User: A helical glutamine of Clostridium DNA-directed RNA polymerase subunit alpha sits among the aromatic side chains of my nanobody.

Target: MRKNKRDELRELNLSIRAYNSLRNMGINTLEDLSMYSKKQLYQFKGIGIVSLRKIEKGLDKKNMKMEAV

Nanobody: QWQLVESGGGLVQAGGSLRLSCTASGFTSRIKLTGWYRQTAGNEREWVAFINTNGIPLYADSVKGRFTISRDNAKNTVYLQMNSLKPEDTAVYYCAANTPSPDGRSGAYTYWGQGTPVTVSS

Predicted starting complex, target first:
Amino acid sequence: MRKNKRDELRELNLSIRAYNSLRNMGINTLEDLSMYSKKQLYQFKGIGIVSLRKIEKGLDKKNMKMEAV
Amino acid sequence: QWQLVESGGGLVQAGGSLRLSCTASGFTSRIKLTGWYRQTAGNEREWVAFINTNGIPLYADSVKGRFTISRDNAKNTVYLQMNSLKPEDTAVYYCAANTPSPDGRSGAYTYWGQGTPVTVSS
Repeated sequence: MRKNKRDELRELNLSIRAYNSLRNMGINTLEDLSMYSKKQLYQFKGIGIVSLRKIEKGLDKKNMKMEAV
Repeated sequence: QWQLVESGGGLVQAGGSLRLSCTASGFTSRIKLTGWYRQTAGNEREWVAFINTNGIPLYADSVKGRFTISRDNAKNTVYLQMNSLKPEDTAVYYCAANTPSPDGRSGAYTYWGQGTPVTVSS
């Protein structure tokens, strides 16, 4: 069954600034997000410790891991 | 099967410049993120820069303003232009490419080049 693509990033409950930062970097899916380490994401404008914790929680809910190094 | 090949390393005086190249060969459509890491003896690899499929770069604080990463998609090649080199930049530089993991649950599969040595003399 084919479905329309949905905005997976909305499930992360990020601030609008953090959400826009991810989208502006071309991150559109949780798979895209998993390509980056925490250290790399921390360098994004608008991504701080709170945003990183929300990202980790959202990936964990989907049984996905962030890039370790 | 495919691989990453780095080139452009060498010996340079402080204040000088080098341009590193990283060429991917084989089935490269799965690469989502390409970057550079460096490693000194006795230390872990340190992230330097990345560039994503949209051509958007990001840099570690230690290299901002001195290094520039760029991509030529037609050649499957990523470049690192290193200017104003310091002795502290001395390291083996590794190209790394991130692809989706096969099971979709792990982070990226990271493929590494063999490394290209850079020595910056004082």

How should I judge each candidate?

Reply: Against the best design so far. Structures and outcomes alike come from computer predictions of the interface, with nothing measured. Numbering runs sequentially along each chain, without antibody conventions; that glutamine is target Q40.

User: Gain, loss or no change from N98G with S106N?

Reply: A large predicted loss. In CDR3, glycine gives up N98's hydrogen bond to the target's M35 backbone, while position 106 loses only a glancing contact. Binder Y37's bond to target Q40 also disappears. Neither mutation can be blamed alone.

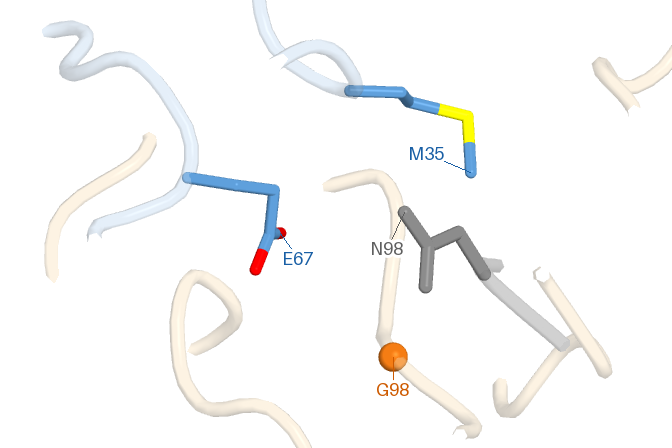
N98G near target M35 and E67, with the old side chain gray, the new orange and the target blue. Only one of the repeated predictions is pictured each time, with dashes for its possible hydrogen bonds; the description keeps to bonds found in a majority of the models.

User: Would N98R make a stronger or weaker candidate?

Reply: Stronger, the prediction says, so it carries forward. Arginine keeps the bond to target M35, adds hydrogen bonds to Q40 and the V69 backbone, and forms a salt bridge with E67. Its reach and charge probably outweigh the packing that binder F50 loses.

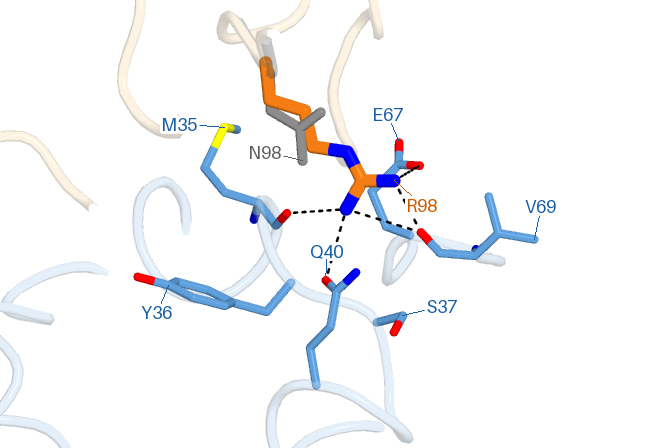
N98R among target M35, Q40, E67 and V69.

User: Does S106A retain less affinity than the best design so far?

Reply: No, predicted affinity is similar, and serine stays. Alanine loses packing against target M64 and K65 and a bond to the K65 backbone, suggesting these CDR3 contacts are dispensable.

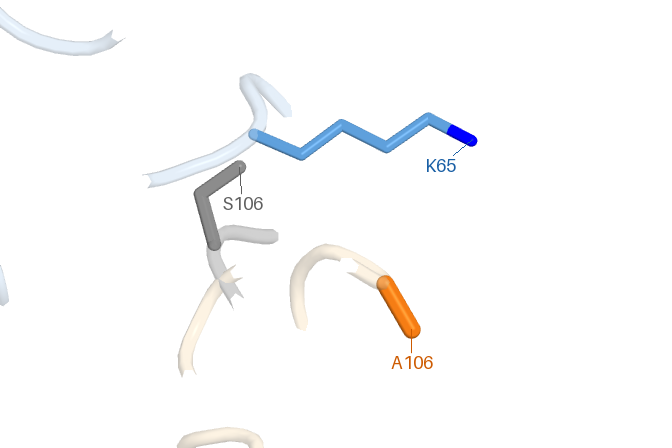
S106A near target K65, with the old binder overlaid on the new pose.

User: Would L58I with T99V strengthen the grip?

Reply: Yes, modelled binding strengthens, and both are kept. In CDR2, isoleucine lies against target Y36, Q40, Q43 and F44, as leucine does; CDR3 position 99 still only grazes target M35. These contacts neither explain the gain nor single out either mutation.

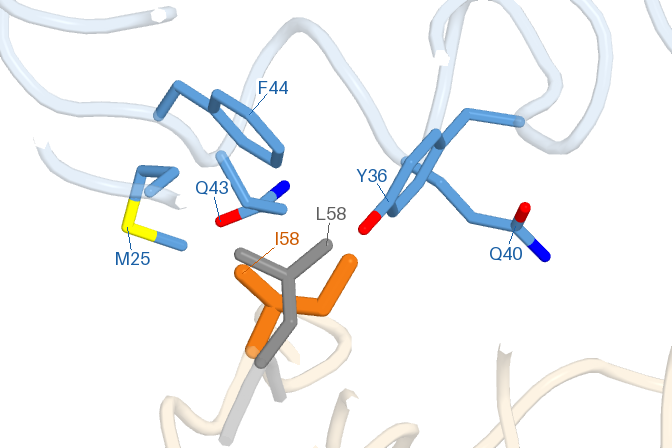
L58I beside target Y36, Q40, Q43 and F44.

User: Is P100R a gain, a loss or no change?

Reply: No real change is predicted, so proline stays. This CDR3 arginine makes salt bridges with target E31 and D32 but gives up proline's packing against M35, possibly an even trade.

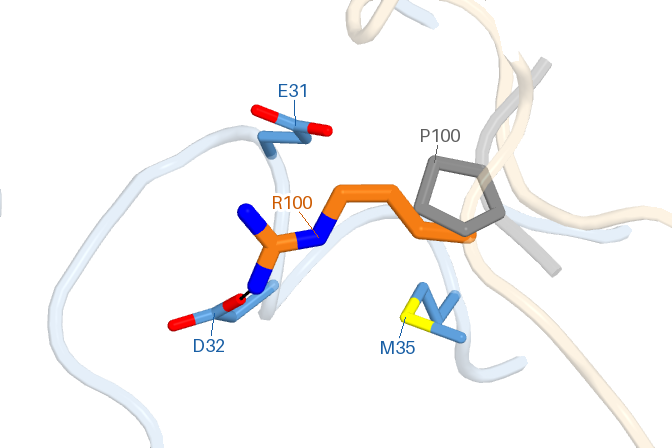
P100R near target E31, D32 and M35.

User: Is S106A a stronger or weaker candidate on the current design?

Reply: Neither; it is computed to be equivalent and is set aside. Serine now only brushes target K65 and E67, so alanine's lack of lasting contact seems to cost little.

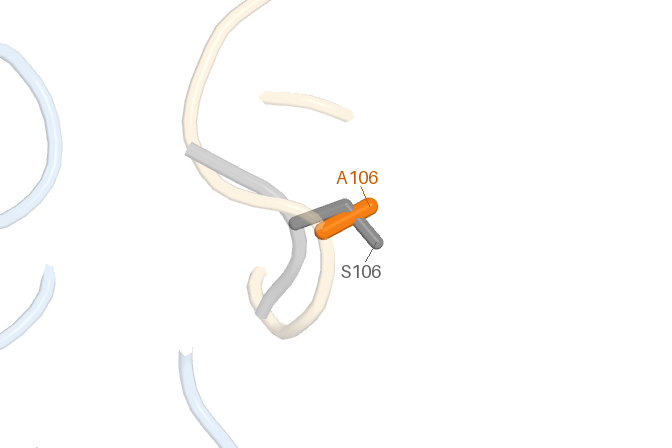
S106A, with no target residue close enough to draw.

User: Does P102R leave less affinity?

Reply: No, expected affinity is about the same, and proline remains. Neither residue at this CDR3 position consistently reaches the target, so the charge apparently finds no partner.

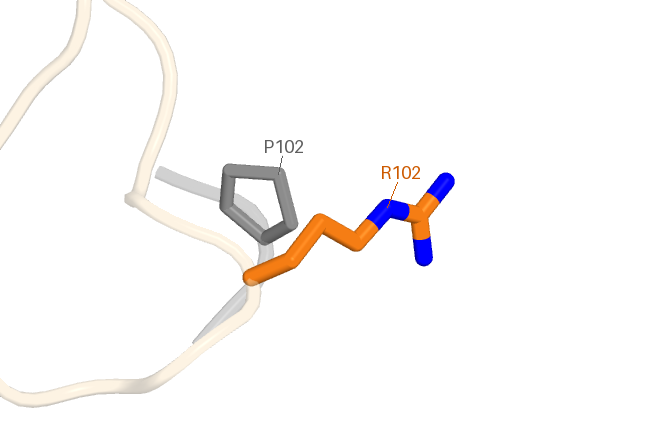
P102R, with no target residue near enough to show.

User: Would P57A with P100K tighten the grip?

Reply: No, predicted binding stays roughly level, and neither is kept. CDR2 position 57 loses a faint touch on target M25. Lysine preserves packing against target E31 and M35 and adds salt bridges with E31 and D32. Such pairs may barely repay the water they displace.

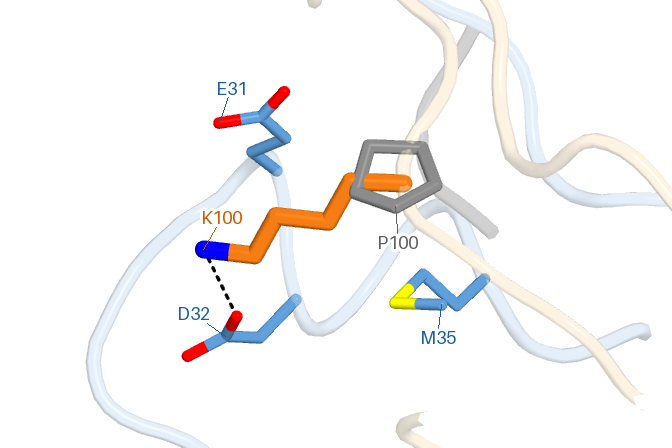
P100K near target E31, D32 and M35.

User: Gain, loss or no change from I56L?

Reply: No change in the prediction, so isoleucine stays. Both isomers rest against target M25 from CDR2, which suggests either hydrophobic shape serves. A new bond from binder R105 to the target's K62 backbone brings no evident benefit.

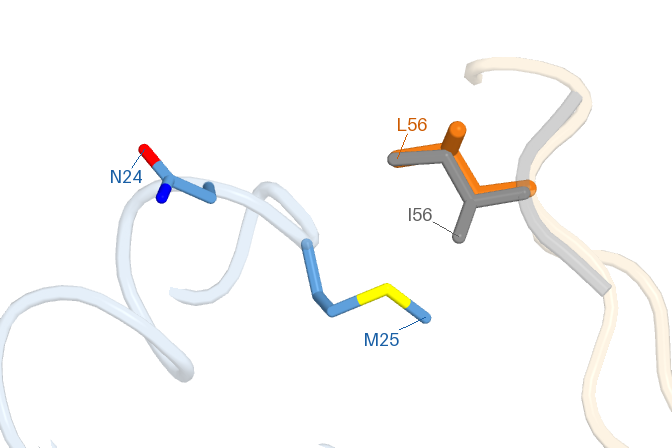
I56L beside target N24 and M25.

User: Would K32W give a stronger or weaker candidate?

Reply: Neither, as modelled, and lysine remains. This CDR1 tryptophan keeps lysine's contact with target M35 and adds target D32, but binder P100 loses its packing against target E31, perhaps cancelling any benefit.

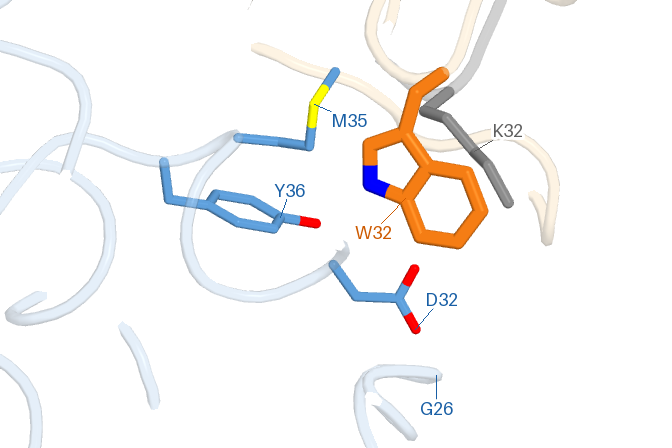
K32W near target D32, M35 and Y36.

User: Does K32D hold less affinity than the best design so far?

Reply: No, computed affinity is much the same, and it is not adopted. Aspartate still meets target M35, although it sits near the like charge of target D32 and binder P100 again loses target E31. The position appears tolerant of either charge.

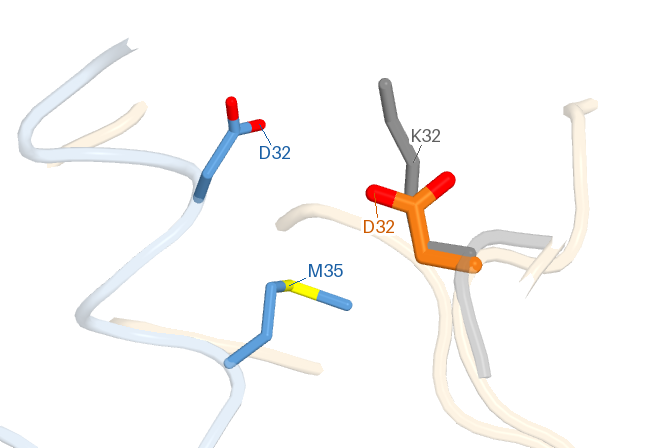
K32D near target D32 and M35.

User: Would N52M with I58M strengthen binding?

Reply: No, the predicted grip is far weaker, and both are dropped. In CDR2, M52 lies against target M25 and G26, but its side chain cannot donate asparagine's hydrogen bond to the M25 backbone. Binder M58 keeps target F44 while losing Y36, Q40 and Q43. Either mutation, or both, could be responsible.

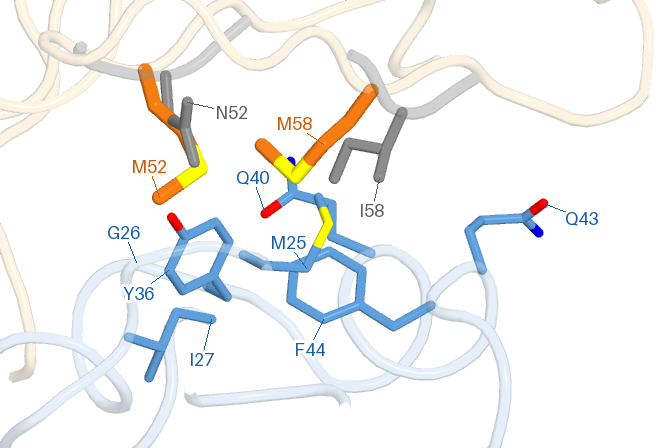
N52M and I58M among target M25, G26, Y36, Q40, Q43 and F44.

User: Does F50S bring a gain, a loss or no change?

Reply: A predicted gain, and it carries forward. In CDR2, a ring pressed against target Q40 becomes a hydroxyl that hydrogen-bonds to it. Binder N52 gains a bond to target Y36, while binder W47 and R98 gain packing against target K39 and M35, respectively. A small polar residue probably suits the glutamine's amide and lets its neighbours settle.

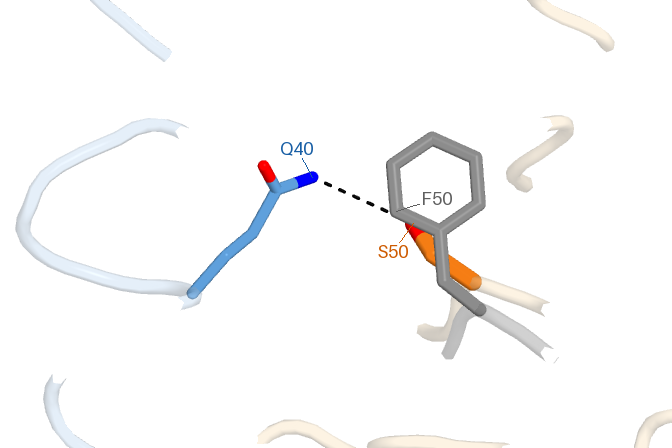
F50S beside target Q40.

User: With that serine in place, is P100R a stronger or weaker candidate?

Reply: Neither; the prediction is equivalent, so proline stays. Arginine retains proline's contact with target E31 and adds a salt bridge to it, but positive charge here again seems to offer no net advantage.

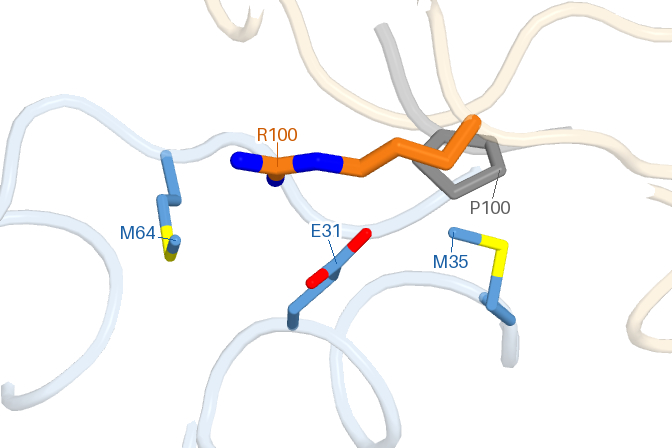
P100R near target E31, M35 and M64.

User: Does I56L now retain less affinity?

Reply: No, modelled affinity holds steady, and isoleucine remains. Leucine again covers target M25 as isoleucine does, so the two look interchangeable.

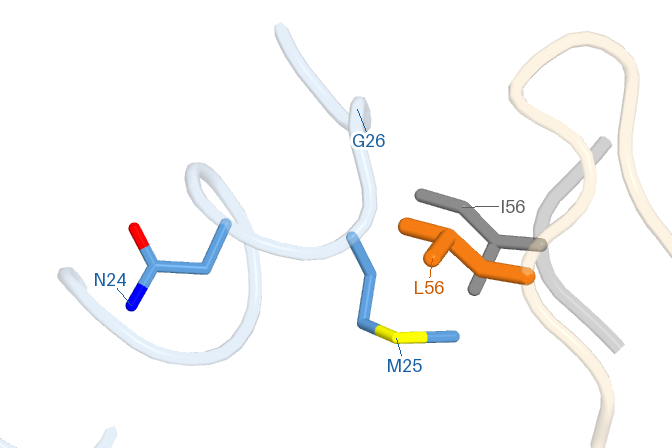
I56L beside target N24, M25 and G26.

User: Would S50T with R98M improve the grip?

Reply: No, it is expected to weaken, and neither is kept. Threonine preserves the bond to target Q40. Methionine still lies against target E67 but loses arginine's salt bridge there and its hydrogen bonds to M35, Q40 and V69. Binder N52 also loses its bond to target Y36. Removing arginine is the likelier cause, though the mutations are not separated.

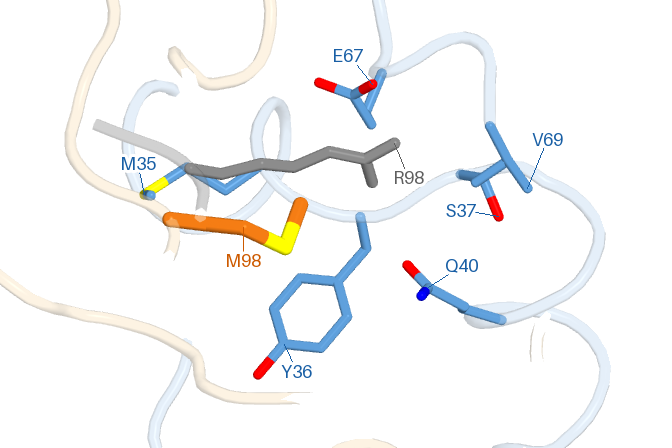
R98M among target M35, Q40, E67 and V69.

User: Which design is best overall?

Reply: The one carrying F50S, L58I, N98R and T99V, predicted to bind far better than the start, with a confidently modelled interface.

Its sequence: QWQLVESGGGLVQAGGSLRLSCTASGFTSRIKLTGWYRQTAGNEREWVASINTNGIPIYADSVKGRFTISRDNAKNTVYLQMNSLKPEDTAVYYCAARVPSPDGRSGAYTYWGQGTPVTVSS

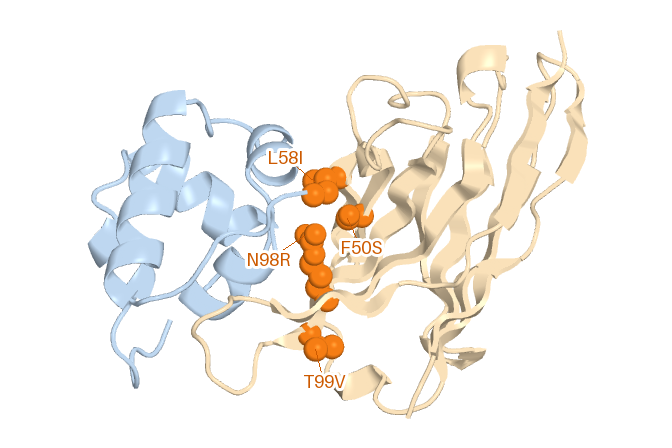
The whole final complex, with the target pale blue, the binder pale orange and side chains changed from the start as orange spheres.

User: What does this target want from a binder?

Reply: The predictions favor hydrogen bonds converging on target Q40, from binder Y37, a small polar residue at 50 and arginine at 98, which also reaches target E67 and the M35 and V69 backbones. Around them, the favored design has N52 bonding to target M25 and Y36, aromatic W47 against the target's K39 to Q43 helix, and branched hydrophobic residues at 56 and 58, covering target M25 and the patch around F44.

They argue against bulk like phenylalanine at 50, methionines together at 52 and 58, and combinations that strip position 98 of its polar contacts. Added positive charge at binder 100 or 102, tryptophan or aspartate at 32, and alanine at 106 bring no predicted benefit.